# Minibinder substitutions against 5-formyltetrahydrofolate cyclo-ligase

The target was 5-formyltetrahydrofolate cyclo-ligase from Suicoccus acidiformans.

Target sequence: MFMDRKKGIRQDCLAKMQAISPADRTHWQRHMSEALLKLLQSRNVQTLALYYGFAPEFETVQLMAYLKESLPDLNFALPRIEPERQMTFRYFNSKADLETVQKHIQQPKATCTEVKPEDIDLMLVPGLAFQRNGWRIGFGGGYYDRFLAKCPQQTLSLVFPPQLYETGYWEGESHDIRIDEILTMTAEGVTLW

Starting binder sequence: SEFDEWIAELKEMKKKVKNPENKELIEDLIKELEKAKKEGDEDTDAYLYEFYRLLLYVKGSEN

The two are predicted to dock like this:
Amino acid sequence: MFMDRKKGIRQDCLAKMQAISPADRTHWQRHMSEALLKLLQSRNVQTLALYYGFAPEFETVQLMAYLKESLPDLNFALPRIEPERQMTFRYFNSKADLETVQKHIQQPKATCTEVKPEDIDLMLVPGLAFQRNGWRIGFGGGYYDRFLAKCPQQTLSLVFPPQLYETGYWEGESHDIRIDEILTMTAEGVTLW
Amino acid sequence: SEFDEWIAELKEMKKKVKNPENKELIEDLIKELEKAKKEGDEDTDAYLYEFYRLLLYVKGSEN
């Protein structure tokens, strides 16, 4: 019963994300990227952990290029899936660092240096559906929840308006980890919760 | 079972996609799930992750 509810929410959110117009996507990504840059500067972030995102997700390759222009010393770390459903983060400098797994998933090669969790200053956490109070529904593997339980991080999610659900729309489970902050677009502009 | 539901959904999606590479990806996952079901593999979390990553990838690349 509870698994059926999360499945329905994932399907609903995927449909909403796919329906985002190119104009809205461009507008939202630009303003959210600008706000993230200011946040990284104000917090003196040296190492940003994030993910390899492509539409209908936030397009993070473009984000990294934008951030690097203003913060040339900023380090990026991307997740690598390891045996036994573990996850590591590895420094990422260019597409040459990437390998493709299962023919469509991009991740850093095993030869890329692993980032110590304590050296990550901020982690962008991907997902499909979010609540303002930090509950997140991801892709179902529990990789981020397991990582964050062992290695607490300062966490932020980039959330398009269609991905934001009303507080109480679902209840987090005992193993779910709340996201600390949500960066989104509202009628007032870019908002951080 | 969850495997049966995922396989059925993938078969329906395969009918709708236009990109031959996406059809092949969908077929590959169907075969993997059928094998997992036949062998009694119960690690559904790993397959659930792969399933939704594939859905996301296909939705992005079909446009």
């Amino acid at each position: 019963m509870f698994m059926d509810r999360k499945k329905g929410i994932r399907q609903d959110c995927l449909a909403k994300m796919q329906a985002i117009s190119p104009a809205d996507r461009t507008h939202w990504q630009r303003h959210m990227s600008e706000a993230l840059l200011k946040l990284l500067q104000s917090r003196n972030v040296q190492t940003l952990a994030l993910y390899y995102g492509f539409a209908p997700e936030f397009e993070t390759v473009q984000l990294m290029a934008y951030l690097k222009e203003s913060l040339p010393d900023l380090n990026f770390a991307l997740p690598r899936i390891e045996p036994e459903r573990q996850m590591t983060f590895r420094y990422f400098n260019s597409k040459a660092d990437l390998e493709t797994v299962q023919k469509h998933i991009q991740q850093p090669k095993a030869t890329c240096t692993e980032v110590k969790p304590e050296d990550i200053d901020l982690m962008l956490v991907p997902g499909l559906a979010f609540q303002r109070n930090g509950w997140r529904i991801g892709f179902g593997g529990g990789y981020y929840d397991r990582f964050l339980a062992k290695c607490p991080q300062q966490t932020l999610s980039l959330v398009f308006p269609p991905q934001l659900y009303e507080t109480g729309y679902w209840e987090g489970e005992s193993h779910d980890i709340r996201i600390d902050e949500i960066l989104t677009m509202t009628a007032e502009g870019v908002t951080l919760w | 079972s969850e495997f049966d539901e995922w396989i059925a959904e993938l078969k329906e999606m395969k009918k709708k996609v236009k990109n031959p590479e996406n059809k092949e990806l969908i077929e590959d996952l169907i075969k993997e799930l059928e094998k997992a079901k036949k062998e009694g593999d119960e690690d559904t979390d790993a397959y659930l992750y792969e399933f939704y990553r594939l859905l996301l990838y296909v939705k992005g690349s079909e446009n």

All structures and binding effects described here were computed, not measured.

## E5K/E9D/L56I

E5K/E9D/L56I was a poorer predicted binder than its parent, the starting design, and could not be placed reliably on the target. The parent's Glu5 formed a salt bridge with target Lys7, and its Glu9 hydrogen-bonded to target Gln11. Binder Leu56, in the third helix, lay against target Leu14, Pro56, Glu57 and Phe139. Charge reversal, a shorter acid or altered branching could each have disturbed these contacts.

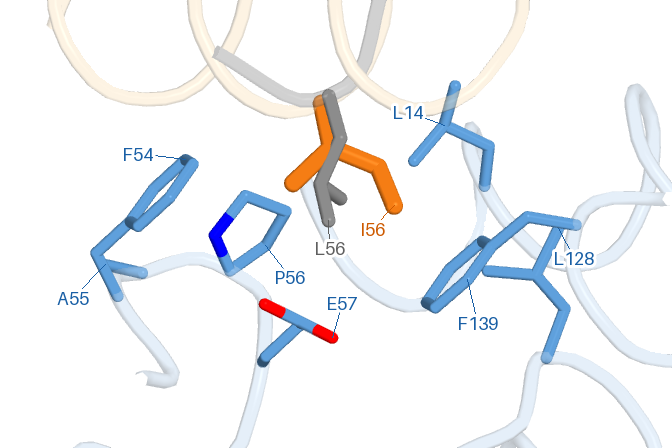
L56I near target Leu14, Pro56, Glu57 and Phe139, with the old side chain gray, the new one orange and target residues blue. Here and below, any dashes link polar atoms that lie close in one sampled model; a bond that most other predictions lack is treated as absent in the text.

## L25I

With L25I, predicted binding was about unchanged, and the parent stayed. Leu25, in the binder's second helix, rested against target Lys103. Isoleucine, a hydrophobe of the same size, kept that contact and also reached target His104, without evident benefit.

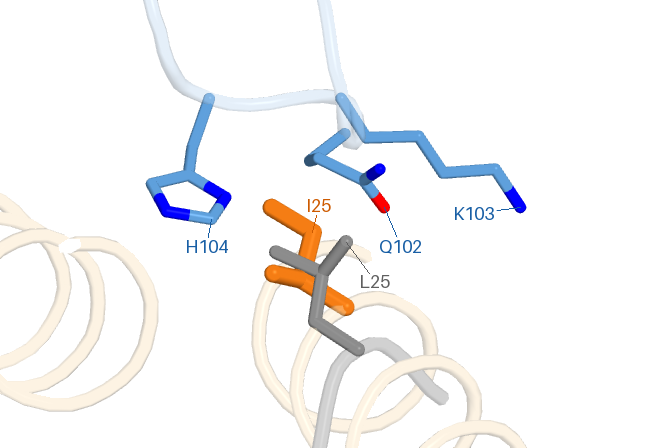
L25I beside target Gln102, Lys103 and His104.

## K59L

K59L gave a far better predicted binder and became the parent. Lys59, late in the binder's third helix, had touched target Leu14 and Gln18 and hydrogen-bonded to the latter. Leucine gave up the bond but still touched both residues, and added target Pro56. A nonpolar side chain probably suited the leucine and proline surfaces better than a flexible, charged one.

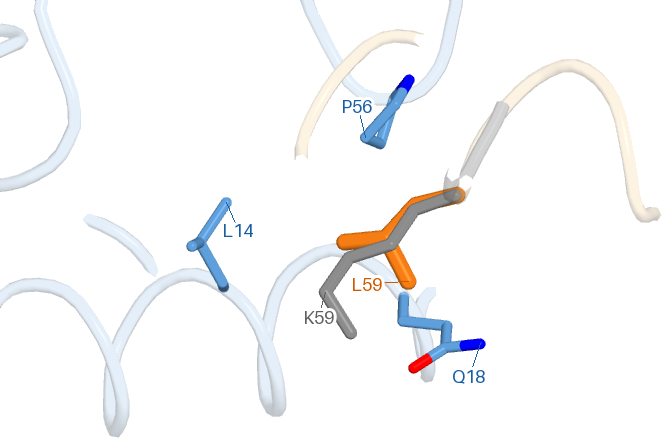
K59L among target Leu14, Gln18 and Pro56.

## D45E/Y52R

A far poorer predicted binder came from D45E/Y52R, which had no dependable docked structure and was dropped. In the parent, Asp45 paired with target Arg85, while Tyr52 lay against target Arg10, Leu14 and Phe139 and hydrogen-bonded to Gln11. Replacing that ring with a positive charge near Arg10 may have been costly, though the longer acid at 45 could also have contributed.

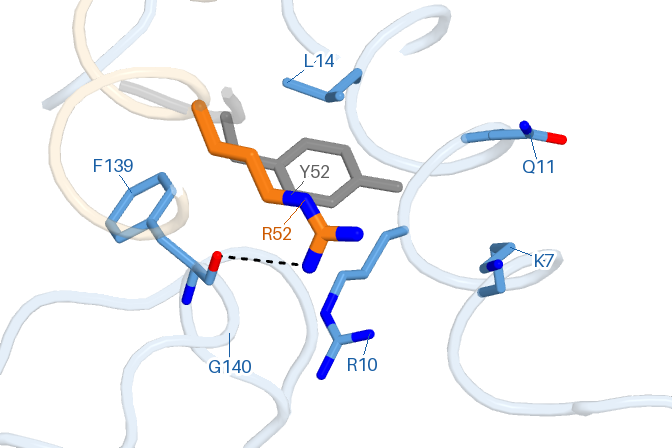
Y52R near target Arg10, Gln11, Leu14 and Phe139.

## E32T/E50T/L56Y

E32T/E50T/L56Y was a far poorer predicted binder, with no trustworthy placement, and the parent was retained. Binder Glu32 had only grazed target Gln102, whereas Glu50 hydrogen-bonded to it. Threonine may have been too short to keep that bond, and tyrosine too bulky for the space binder Leu56 filled among target Pro56, Glu57 and Phe139.

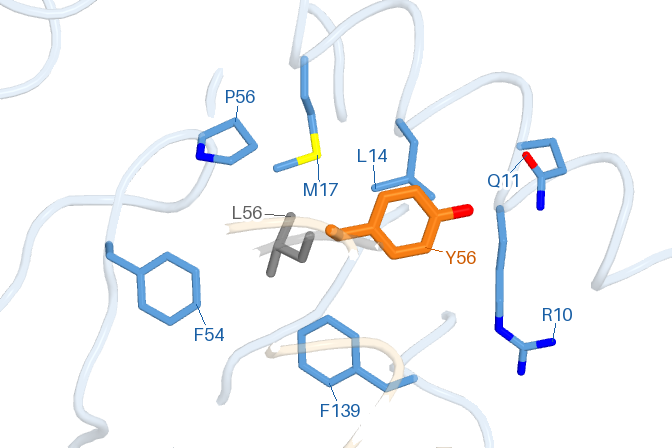
L56Y laid onto the parent's pose, near target Leu14, Phe54, Pro56 and Phe139.

## E5M/L54M/L56E

E5M/L54M/L56E also made a far poorer predicted binder and was discarded; its position on the target was uncertain. Methionine at binder position 5 could not form a salt bridge with target Lys7, and L54M altered a side chain that had rested on target His104. Glutamate at 56 would have brought a negative charge close to target Glu57 and Phe139, a plausible but unseparated cause.

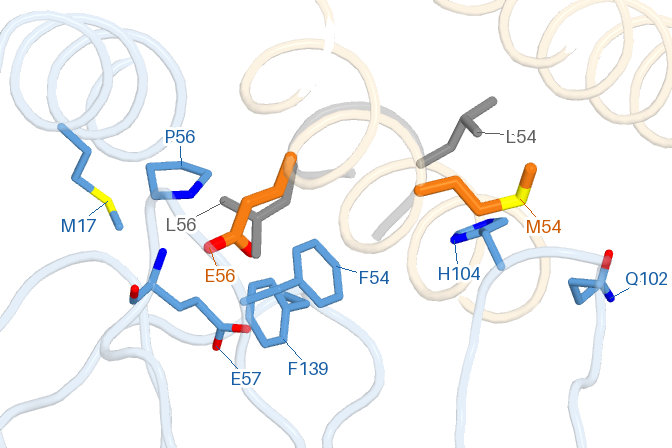
L56E and L54M laid onto the parent's pose, near target Pro56, Glu57, His104 and Phe139.

## Y49E/L59I

Y49E/L59I was a better predicted binder and replaced the parent. Tyr49, in the binder's third helix, had lain against target Phe139, Gly141 and Tyr143. Glutamate preserved these contacts and added hydrogen bonds to the backbone of Gly140 and Gly141. Glycine-rich loops often expose amide groups that suit a carboxylate. Binder Ile59 touched the same residues as leucine had, so the new bonds were the likelier explanation, although neither substitution was tested alone.

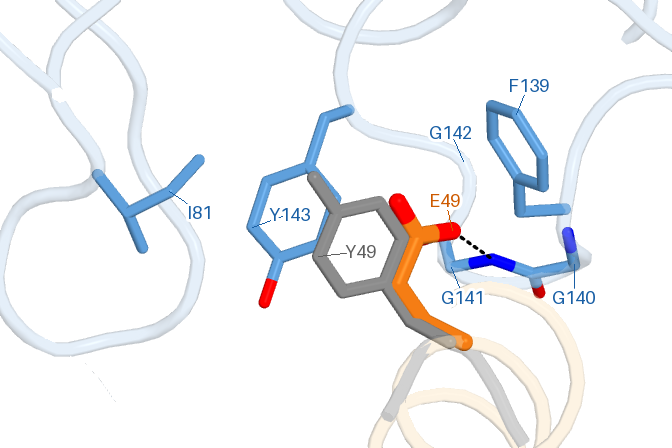
Y49E at the target loop containing Phe139, Gly140 and Gly141, with Tyr143 nearby.

## A46G/I59L

A46G/I59L left predicted binding about level and was not adopted. Alanine and glycine at binder position 46 both only brushed target Arg85, against which binder Asp43 now packed. Leu59 kept target Leu14 and Gln18 but lost Pro56, suggesting that either aliphatic side chain could serve here.

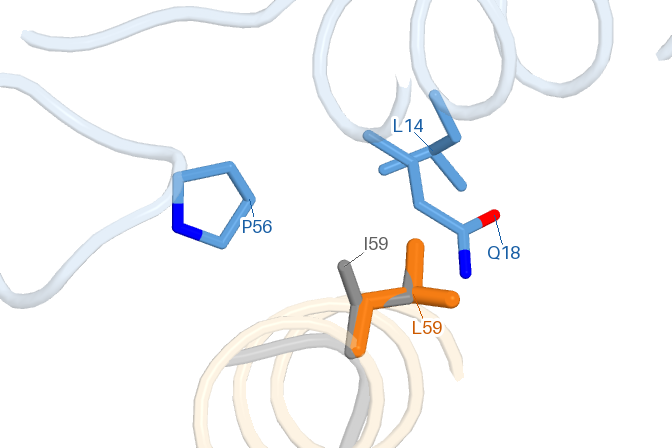
I59L beside target Leu14, Gln18 and Pro56.

## D45T/E50Q

D45T/E50Q was neither a better nor a poorer predicted binder, so the parent remained. Binder position 45 exchanged its salt bridge with target Arg85 for contact with Gly141, and binder Gln50 hydrogen-bonded to target Gln102 as glutamate had. Binder Glu49 lost its bond to the target's Gly140 backbone. Apparently neither replaced residue needed its negative charge.

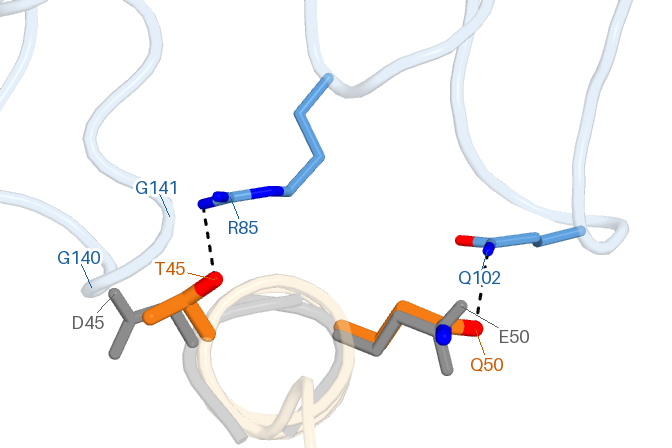
D45T and E50Q with target Arg85, Gln102, Gly140 and Gly141.

## L25I/E50D/L55K

The L25I/E50D/L55K variant was a better predicted binder and was carried forward. Binder Ile25 still met target Lys103 and His104, Asp50 kept the hydrogen bond to target Gln102 with less packing, and Lys55 touched target Leu14 as leucine had. Elsewhere, binder Ala46 settled against target Arg85, while binder Arg53 left target Ile105. These small shifts did not explain the gain, and L25I alone had been neutral in an earlier parent.

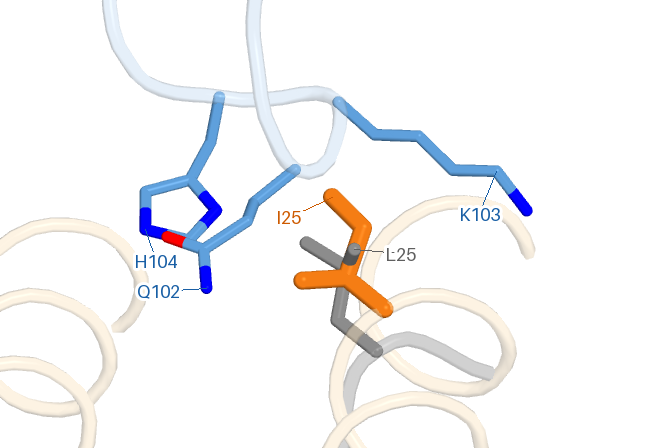
L25I next to target Gln102, Lys103 and His104.

## D45P/A46G/L48Q

Predicted binding held roughly steady with D45P/A46G/L48Q, which was not kept. At the start of the binder's third helix, Pro45 packed against target Arg85 and Gly141, while Gly46 had less contact with Arg85 than alanine. Binder Gln48 retained leucine's contact with target Gly140 and hydrogen-bonded to its backbone, and binder Leu56 reached target Met17. The additions brought no net advantage.

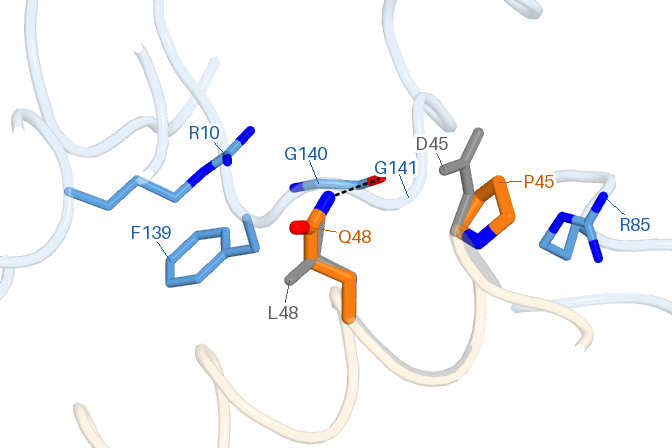
L48Q and D45P near target Arg85, Phe139, Gly140 and Gly141.

## I25W

I25W produced a poorer predicted binder and was set aside. Binder Ile25 had touched target Lys103 and His104; tryptophan spread across Gln102 to Ile105 and hydrogen-bonded to the Gln102 backbone. Binder Asn22 gained a bond to His104 and binder Leu56 reached target Met17, but binder Leu54 lost its contact with His104. The large ring may have disrupted the existing fit by more than its new contacts repaid.

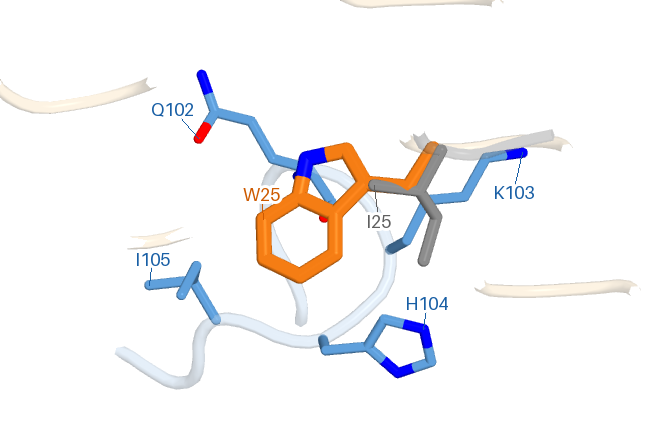
I25W against target Gln102, Lys103, His104 and Ile105.

## D45P

On its own, D45P was a comparable predicted binder, leaving the parent in place. The parent's Asp45 only skimmed target Gly140 and Gly141, whereas proline packed against Gly141. Proline is often tolerated in a helix's first turn, and there was little contact here to lose.

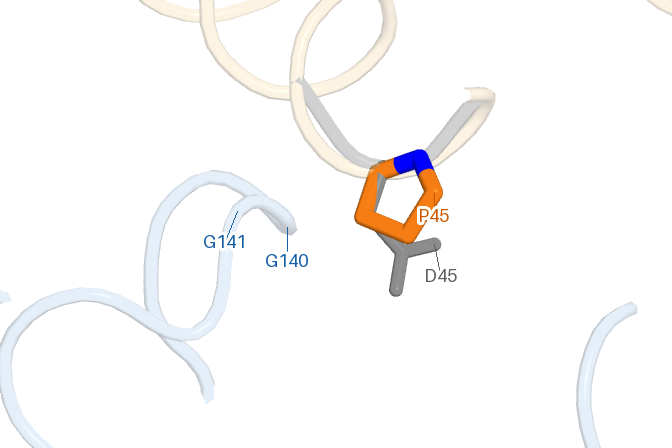
D45P beside target Gly140 and Gly141.

## I25Y/L54T/L56N

I25Y/L54T/L56N was a far poorer predicted binder and went no further. Binder Tyr25 added a hydrogen bond to the target's Lys103 backbone, and Thr54 still touched target His104. Binder Asn56 stayed against target Pro56 and Phe139 but traded Glu57 for Leu14. The binder's Glu49 and Asp50 lost their bonds to target Gly140 and Gln102, respectively, and its Ala46 left Arg85. Smaller polar residues at 54 and 56, or the ring at 25, may have unsettled the third helix.

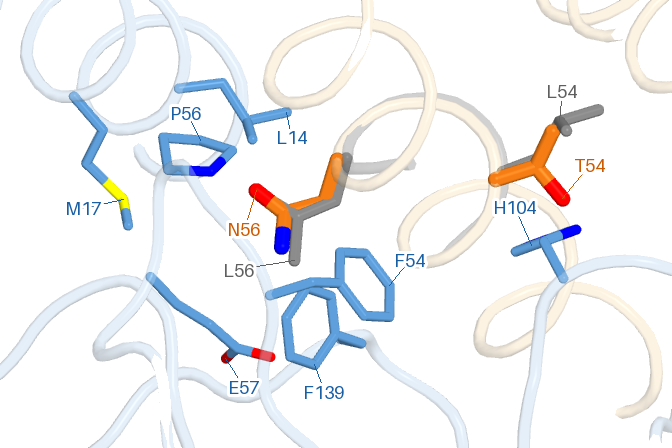
L56N and L54T near target Leu14, Pro56, His104 and Phe139.

## E5D/L54F/L56Q

E5D/L54F/L56Q yielded a far poorer predicted binder, and the parent stood. The shorter binder Asp5 lost the salt bridge to target Lys7 and found no lasting partner, and binder Ala46 lost its packing on target Arg85. The binder's Phe54 and Gln56 touched the same target residues as the leucines they replaced. A polar amide may nevertheless have suited the target's Pro56 and Phe139 poorly, though its effect was not isolated.

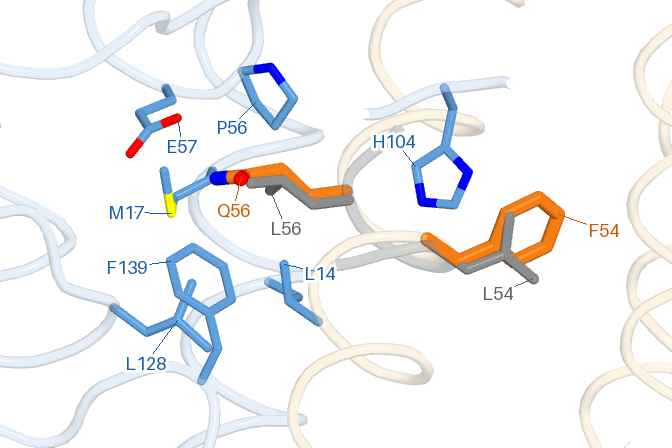
L56Q and L54F near target Pro56, Glu57, His104 and Phe139.

## A46G

A46G alone made little difference to predicted binding and was not retained. Removing the methyl group of binder Ala46 reduced its packing on target Arg85 to a glancing touch, suggesting that this contact mattered little.

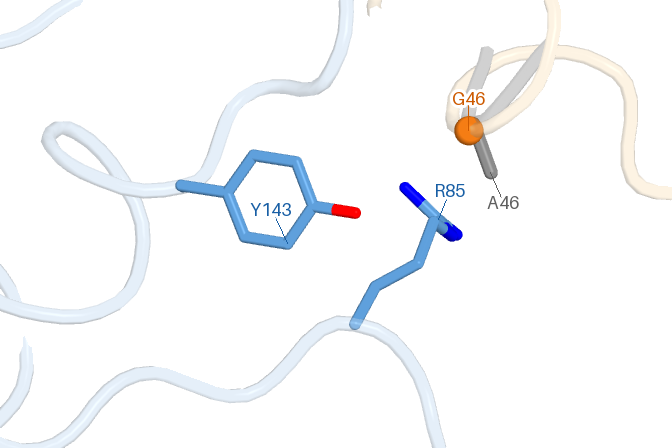
A46G near target Arg85 and Tyr143.

## Final design

The best design carried L25I/Y49E/E50D/L55K/K59I. It was a far better predicted binder than the starting design, and its interface was modelled with confidence.

Final binder sequence: SEFDEWIAELKEMKKKVKNPENKEIIEDLIKELEKAKKEGDEDTDAYLEDFYRLKLYVIGSEN

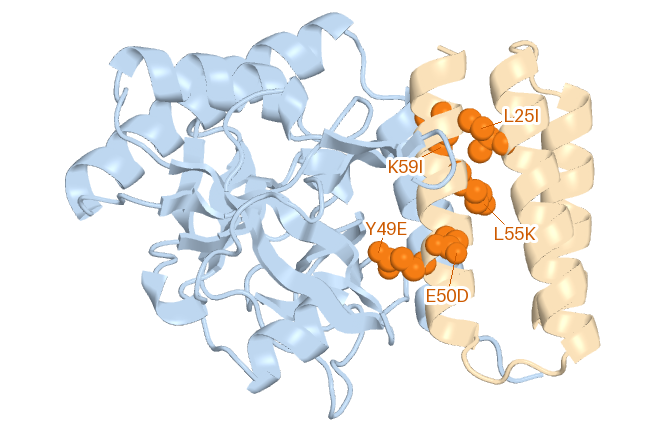
The final complex, with the target pale blue, the binder pale orange and side chains that differ from the start as orange spheres.

## What the predictions favored

The binder's third helix carried most of the interface. The predictions favored leucine or isoleucine at 59, facing target Leu14, Gln18 and Pro56; replacing lysine there was the only gain traced to a single substitution. They also appeared to favor glutamate at 49, bonded to the target's Gly140 and Gly141 backbone.

The favored design kept Leu56 against target Pro56, Glu57 and Phe139, and Tyr52 against target Arg10, Leu14 and Phe139. Every variant replacing either was a poorer predicted binder, although all carried other substitutions. The same caveat applied to binder Glu5, paired with target Lys7, and binder Leu54, on target His104. Binder Arg53 and Tyr57 and the salt bridges from Glu24, Asp28 and Asp43 were never tested by substitution.

Binder position 50 accepted glutamate, glutamine or aspartate as a partner for target Gln102, position 55 accepted leucine or lysine, and positions 45, 46 and 48 tolerated the changes in otherwise neutral variants. Position 25 suited leucine or isoleucine. The predictions argued against a large aromatic ring there and, less directly, against polar, charged or bulky residues at 56 and arginine at 52. Extra contacts alone did not ensure a better predicted binder.